Interviewer: The target is a PH domain-containing protein from Meloidogyne javanica.

Target sequence: MSSLIKEGFIQRYKAGFLISNKWKSNYVVLYSDSTLAFFNNRGDGRPVETIYLKNVVPYTCVGFMCDRMPVRRPSLPQGVAVQRLVGIGMDPQASKVHWILFPSEQIL

Starting minibinder sequence: MEEEINFTVTRVGPFLTVKNDDGEEQDAIVVTALFIVILYENSESEEIEDDLGDYTLYYNKKTNKLKLVRRQ

In silico complex, binder last:
């Protein structure tokens, strides 16, 4: 049985046509089955994004190590320390990365 | 009886991973534990203890030993 391990508000990087360098608030939940689920709002019944970490955890970086990933990390909001940044690469070449900003350098 | 599970965390390039026997699939709880260990990388604490559902997670940054101990 899967159980909730951690949850909380974070900012997720949303890039796309006409949305330049935008950080959007999400509610994230980590489950013991290695699922990381993202919701637009706390209390939503359906996630907008789900990452099955079992396939991708080896491609995850935190803080300054994000600059060592094979792709360039996004610009951070003014005054935001890089220690708040997590990059979850979806493959070894980081062709897609989920960039997450935690509310402080104390991520957990 | 698996009251305690032990792994060694290693760095490959910029990434952290766990050592296992070749070709063996990692358990979901171990993957979740590794993700938590990654998130603690910039913590000043050398010893990490955290709640992991049916297990308590212990990690020592000096020895790179990751331990999961079954909760009662």
């Amino acid at each position: 049985m899967s159980s909730l391990i951690k949850e909380g508000f974070i900012q997720r990087y949303k890039a796309g046509f006409l949305i330049s360098n935008k950080w959007k608030s999400n509610y994230v939940v980590l489950y013991s089955d290695s699922t990381l689920a993202f919701f637009n709002n706390r209390g939503d019944g359906r996630p907008v994004e789900t990452i099955y970490l079992k396939n991708v955890v080896p491609y995850t970086c935190v803080g300054f190590m994000c600059d060592r990933m094979p792709v360039r990390r996004p610009s951070l909001p003014q005054g935001v320390a890089v220690q708040r940044l997590v990059g979850i690469g979806m493959d070894p070449q980081a062709s897609k990365v989920h960039w997450i900003l935690f509310p402080s350098e104390q991520i957990l | 009886m698996e009251e305690e599970i032990n792994f060694t965390v290693t760095r490959v390039g910029p990434f952290l991973t766990v050592k296992n026997d070749d070709g063996e699939e990692q358990d979901a709880i171990v993957v979740t534990a590794l993700f938590i260990v990654i998130l603690y990388e910039n913590s000043e604490s050398e010893e990490i203890e955290d709640d992991l559902g049916d297990y308590t997670l212990y990690y020592n940054k000096k020895t790179n030993k990751l331990k999961l101990v079954r909760r009662q």

Designer: All structures and outcomes here are computed by a model, not measured, and real binding may differ.

Interviewer: Which direction does predicted binding move with L34→A in the binder?

Designer: Downward. L34 sits in the binder's helix and rests against the target's V57. Alanine only grazes that valine, and the backbone hydrogen bond from binder Q26 to target K54 also disappears. The likely cost is that a methyl group cannot cover the hydrophobic surface that leucine reaches. L34 stays.

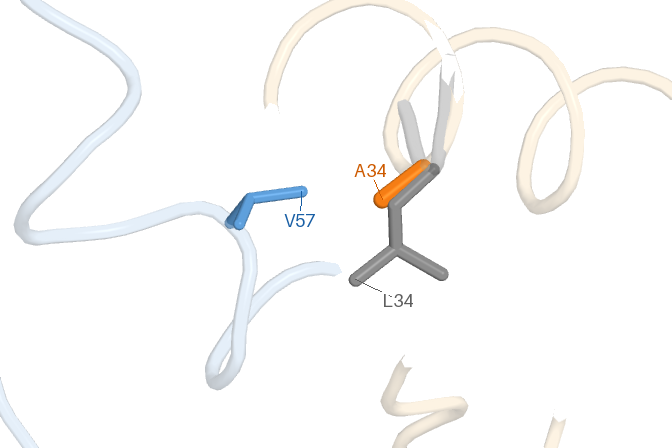
L34→A beside target V57, with the old side chain in gray, the new one in orange and the target's residues in blue. Throughout, dashed lines are the polar contacts of just the one model drawn; a bond that most other predictions lack is treated as absent in the text.

Interviewer: Is any binding benefit predicted from I36→W?

Designer: None. It's a large liability. I36, also in the helix, touches target L30, while tryptophan spreads across K6, L30, I107 and L108, and binder D51 gains a backbone hydrogen bond to K6. But the neighbors suffer: binder I29 leaves target S32, F35 leaves target L30, and T32 loses its hydrogen bond to the target's S34 backbone. The bulky ring probably gains its contacts by unseating the helix.

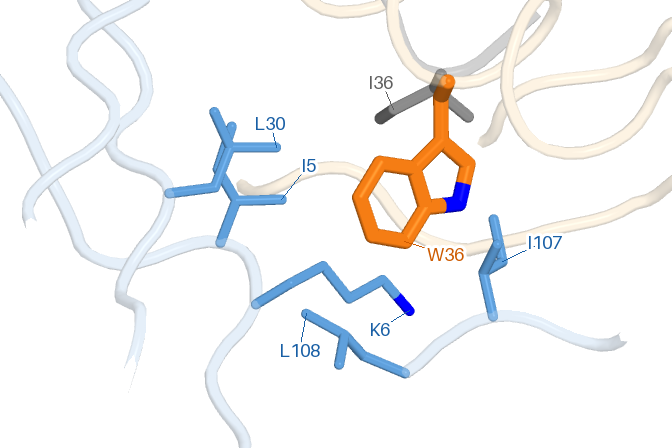
I36→W with target I5, K6, L30, I107 and L108.

Interviewer: Does the I38→M variant retain, exceed or fall short of the predicted binding of the best design so far?

Designer: It falls short. From the helix, I38 lies against target T60. Methionine keeps that contact and extends to V57 and V62, but binder F35 loses target V57 and T60, and binder L39 loses V86. The longer side chain may be competing with F35 for the same surface.

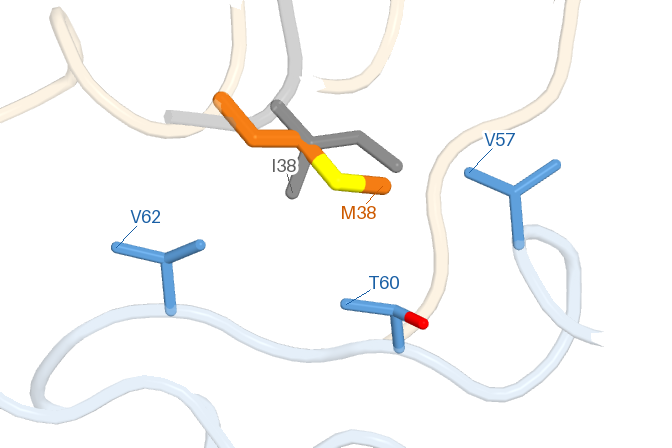
I38→M with target V57, T60 and V62.

Interviewer: Is a variant with R11→M and I38→Q expected to bind worse than the best design so far?

Designer: Yes, far worse. In the binder's first strand, methionine touches target M65 just as R11 does. Q38 stays against target T60 and hydrogen-bonds to its backbone, and binder N42 gains a bond to the backbone of Q83. However, binder F35 loses target L30 and L39 loses V86. The new polar contacts may be poor compensation for looser hydrophobic packing, though the two edits can't be judged separately.

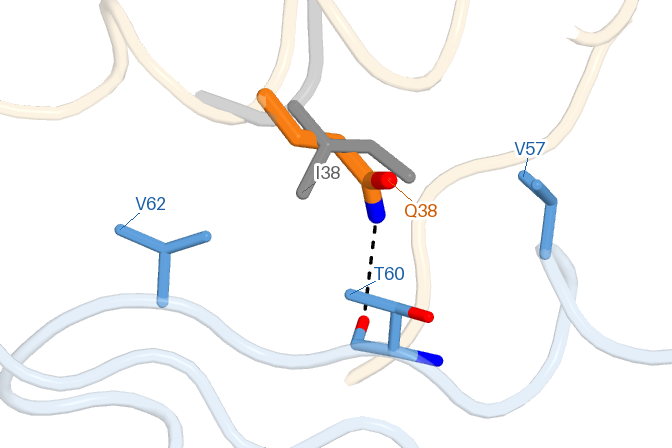
I38→Q with target V57, T60 and V62.

Interviewer: Which way does the prediction go with V31→A?

Designer: Upward. V31, in the helix, touches target S34, L53, K54 and V57, and alanine keeps only K54. Binder F15 gains target M69, while the Q26 bond to K54 goes, as do binder I29's contact with S32 and L52's with I5. Those losses hardly explain an improvement. One possibility is that the beta-branched valine fits awkwardly here, and alanine is also the better helix former. This becomes the best design so far.

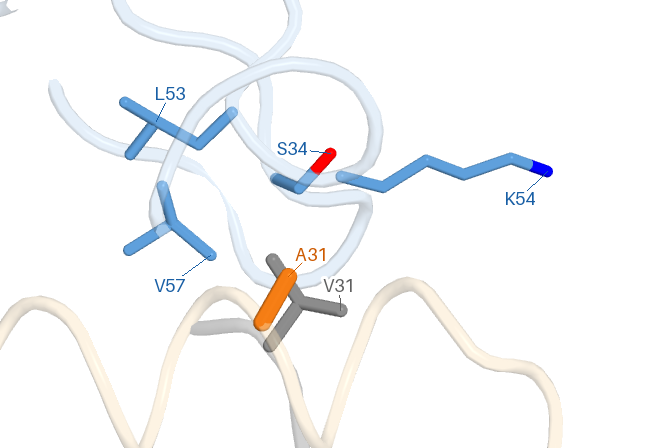
V31→A with target S34, L53, K54 and V57.

Interviewer: On that new background, does the model see a benefit from L39→Y?

Designer: No, it predicts a heavy loss. L39, late in the helix, nestles among target V86, F102, I107 and L108. Tyrosine keeps F102 and I107 and reaches K6, but gives up V86 and L108. Binder I36 also loses target L30, although L52 recovers I5. This greasy cluster seems to suit leucine better than a long, flat ring tipped with a hydroxyl.

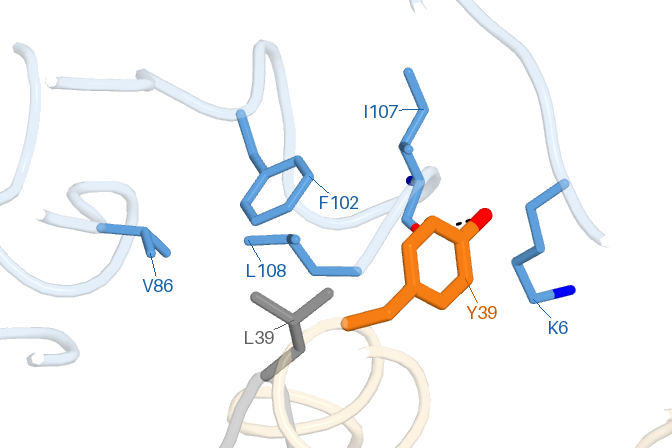
L39→Y with target K6, V86, F102, I107 and L108.

Interviewer: How does A31→Q together with E46→D compare with the best design so far?

Designer: It exceeds it in predicted binding. Q31 lies against target K54, as alanine does. Binder Q26 regains its backbone bond to K54, I29 returns to target S32, and I38 picks up C61. In exchange, binder P14 loses target C61, F35 loses L36, and L39 loses V86. Glutamine favors helices and may sit comfortably beside a lysine. Position 46 is in a loop and makes no lasting target contact with either residue, but that doesn't prove glutamine deserves the credit. Both edits are carried forward.

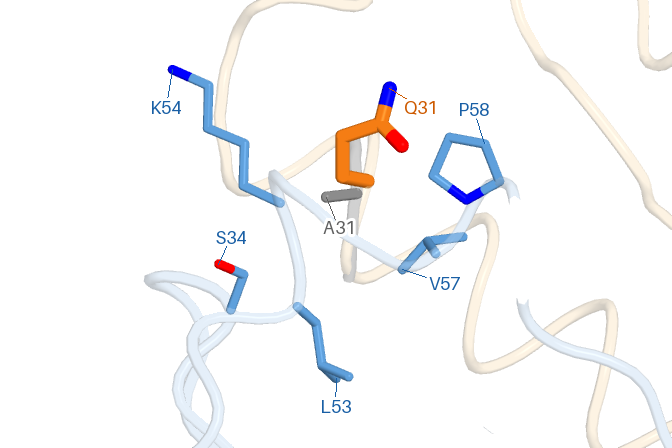
A31→Q with target S34, L53, K54, V57 and P58.

Interviewer: Is predicted binding worse with N42→F and S43→E?

Designer: Yes, much worse. Both sit in the loop after the helix. N42 touches target Q83 and makes a backbone hydrogen bond to Q106, whereas phenylalanine lies against V62, G63 and M65 instead. S43 only brushes target Q106, and glutamate brushes E105 and Q106. Binder P14 also loses target M65, and F35 loses L30. The ring may pull the loop from its anchor, or the new acid may be repelled by E105; this variant can't distinguish them.

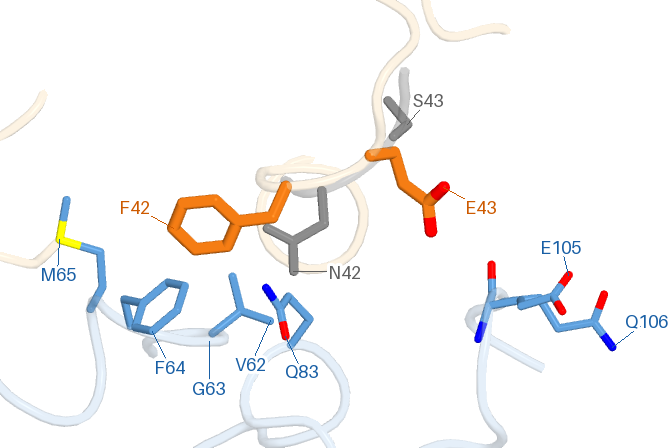
N42→F and S43→E with target V62, G63, M65, Q83, E105 and Q106.

Interviewer: Where does computed binding go with R11→K and P14→K?

Designer: Sharply downward. R11 touches target M65, and P14, in the loop after the first strand, touches M65 and R68. K11 holds no stable contact, and K14 merely skims R68 and P70. Next door, binder F15 loses target T60, C61 and M69. Removing proline may loosen the turn that positions F15, and lysine brings a positive charge near R68, but either edit could contribute.

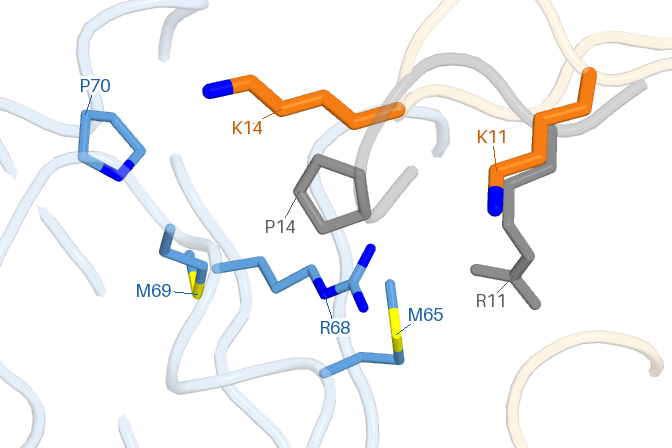
R11→K and P14→K with target M65, R68, M69 and P70.

Interviewer: Any predicted benefit from T32→Q with D50→E?

Designer: None; the pair is a major liability. T32, in the helix, touches target L30 and hydrogen-bonds to the S34 backbone. Glutamine does neither, bonding to the backbone of Y31 instead. Binder A28 gains a backbone bond to target S34 but loses D33, and I29 loses S32. In the binder's third strand, E50 keeps the salt bridge that D50 makes with target K6. That makes position 32 the likelier culprit, perhaps because glutamine is too long for so close a fit, although it isn't tested alone.

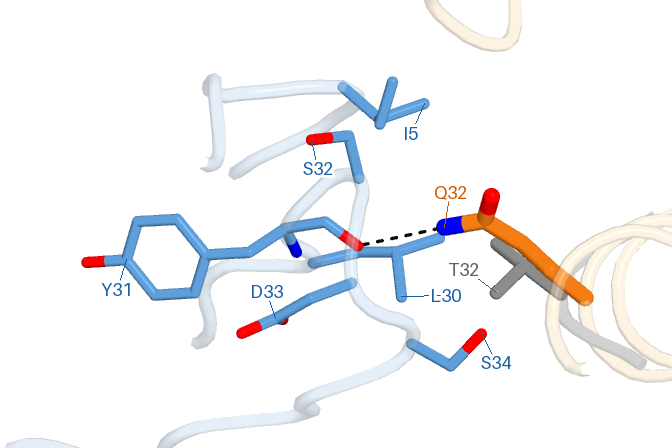
T32→Q with target I5, L30, Y31, S32, D33 and S34.

Interviewer: Does L52→I retain, exceed or fall short of the best design so far?

Designer: It falls far short in the prediction. Both residues touch target I5 from the third strand, so the local contact doesn't explain it. Elsewhere, binder P14 trades target M65 for C61, F15 loses T60, and Q26 loses its bond to K54, while L39 and N42 gain contacts. Moving the branch closer to the backbone might alter how the binder's own core fits together.

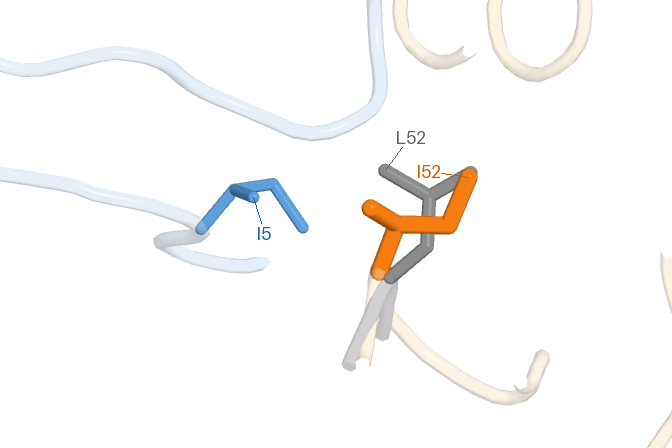
L52→I with target I5.

Interviewer: Is the variant with Y40→W and L52→V modelled as a worse binder?

Designer: Yes, by a wide margin. Y40, at the end of the helix, rests on target L108, and tryptophan moves over to Q106 and I107. Valine at 52 scarcely reaches target I5. Binder I36 also loses target L108, F35 loses L30, and Q26 loses its bond to K54. The helix appears less well seated, though the blame can't be divided. Valine does share isoleucine's beta branch, which fits the earlier result at 52.

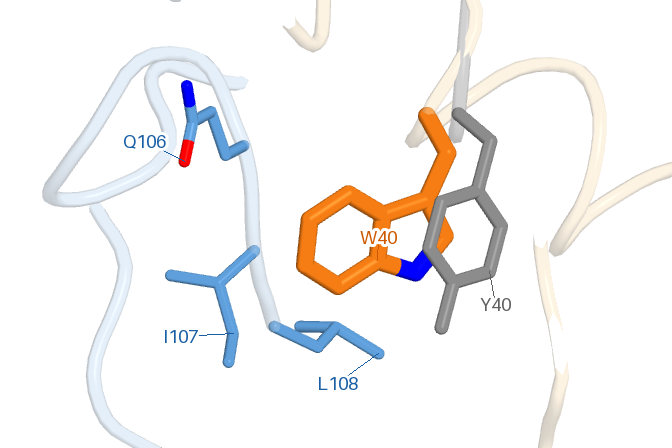
Y40→W with target Q106, I107 and L108.

Interviewer: Which direction does predicted binding take with Q31→K and T32→A?

Designer: Steeply downward. K31 keeps target K54 and adds V57, though it places like charges together. A32 has no hydroxyl to bond with the target's S34 backbone and only grazes I5, L30, Y31 and S34. Binder F35 exchanges target L30 for L36, F15 loses T60, and I38 loses C61. Charge repulsion and the missing hydrogen bond are both plausible causes.

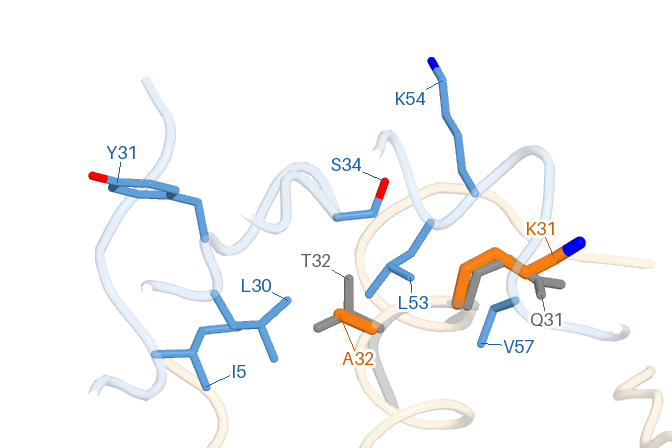
Q31→K and T32→A with target I5, L30, Y31, S34, L53, K54 and V57.

Interviewer: Is a benefit expected from Q31→F with T32→A?

Designer: No, it's another large predicted loss. F31 also touches target K54 and V57, this time without a charge. A32 touches target L30 but again lacks the hydrogen bond, and binder F35 and I38 again lose L30 and C61. The shared T32→A edit is a natural suspect. Still, both new residues at 31 reach V57, as the original valine does, so crowding there may matter too.

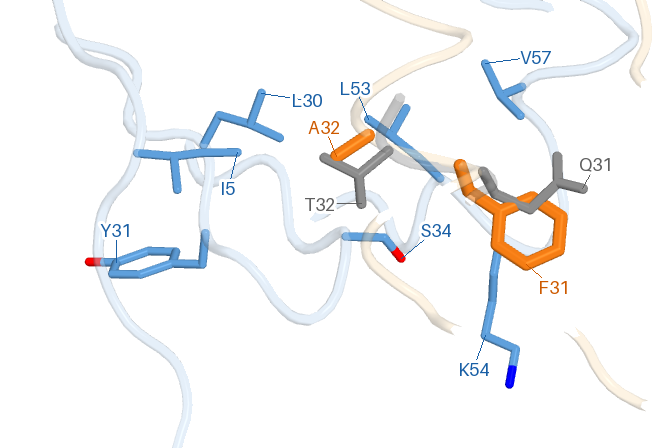
Q31→F and T32→A with target I5, L30, Y31, S34, L53, K54 and V57.

Interviewer: How does P14→I measure up against the best design so far?

Designer: It falls well short in modelled binding. Isoleucine keeps proline's contacts with target M65 and R68 and adds M69. Yet binder R11 loses M65, and F15 loses target T60 and C61. That suggests proline matters for the shape it gives the loop, which a larger hydrophobic side chain doesn't reproduce.

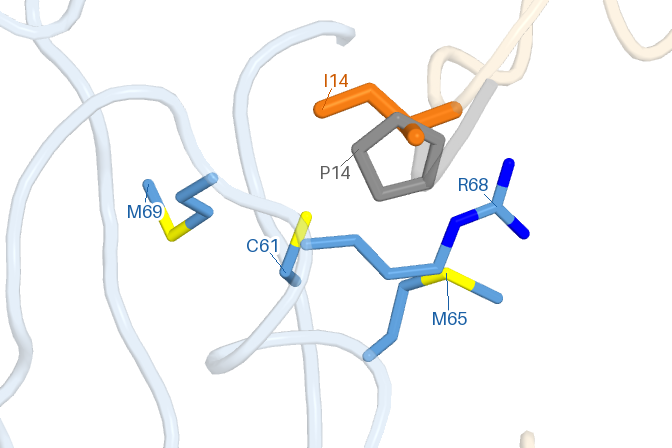
P14→I with target C61, M65, R68 and M69.

Interviewer: Does the prediction get worse with P14→E and T32→Y?

Designer: Yes, far worse. The model can't place this binder on the target with any confidence, so there are no new contacts to interpret. The edits remove both the proline beside target M65 and R68 and the threonine that touches L30 and bonds to S34. Tyrosine may be too large for that spot, but this is conjecture.

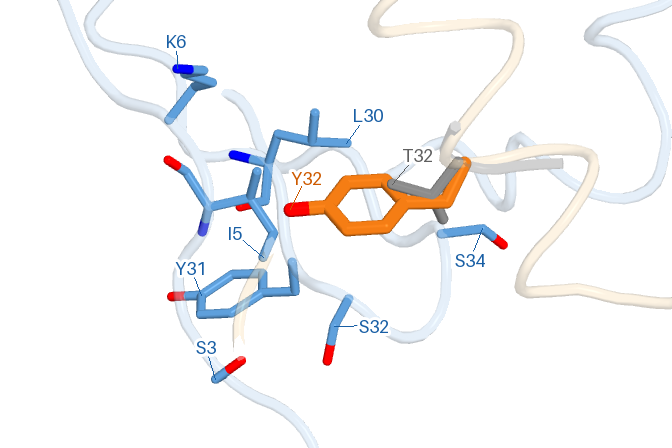
T32→Y, laid onto the earlier design's pose, with target S3, I5, K6, L30, Y31, S32 and S34.

Interviewer: Which way does predicted binding move with P14→A?

Designer: Far downward. Alanine keeps target R68 but loses M65. Binder F15 loses target T60, Q26 loses its bond to K54, and I36 loses L108, despite gains at L39 and N42. Since both a small and a large hydrophobic replacement fare badly alone, proline's backbone constraint is probably what counts.

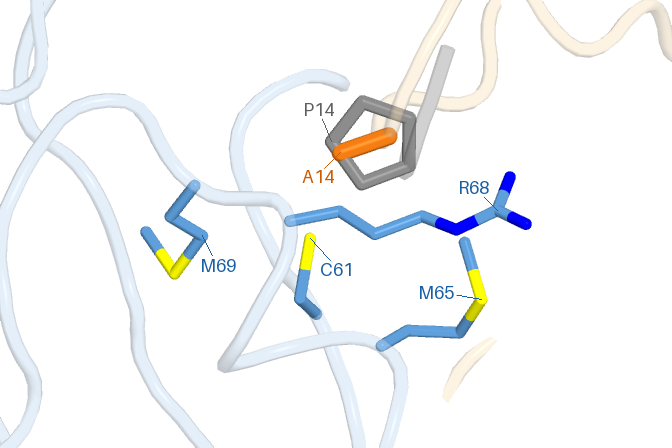
P14→A with target C61, M65, R68 and M69.

Interviewer: Which design comes out best overall?

Designer: The one with Q31 and D46, reached through V31→A and then A31→Q with E46→D. It is predicted to bind better than the starting design, and its modelled interface is confident.

Final sequence: MEEEINFTVTRVGPFLTVKNDDGEEQDAIVQTALFIVILYENSESDEIEDDLGDYTLYYNKKTNKLKLVRRQ

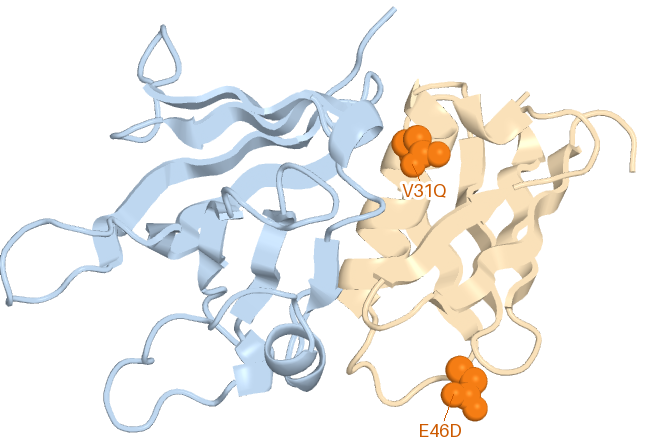
The final complex, with the target in pale blue, the binder in pale orange and the side chains that differ from the start as orange spheres.

Interviewer: What does this target want from a binder?

Designer: The predictions favor a helix with closely fitted hydrophobic side chains: L34 on target V57, F35 among L30, L53, T60 and I88, I36 on L30 and L108, I38 on T60 through V62, and L39 against F102, I107 and L108, with Y40 alongside. They favor proline at binder position 14, probably to hold F15 against the target's P58 to C61 stretch, and leucine at 52 beside target I5. At 31, alanine or glutamine beside target K54 is preferred to valine, with glutamine tested only alongside D46.

The best design also keeps polar anchors: binder T32 to the target's S34 backbone, Q26 to K54, N42 to Q106, and D50 to K6. A small hydroxyl-bearing residue at 32 looks valuable, although every replacement comes with a second edit.

The predictions argue against shrinking L34, putting large rings at 36 or 39, lengthening I38, beta-branching at 52 and replacing P14. A side chain that touches more of the target often lowers predicted binding when its neighbors lose their own contacts.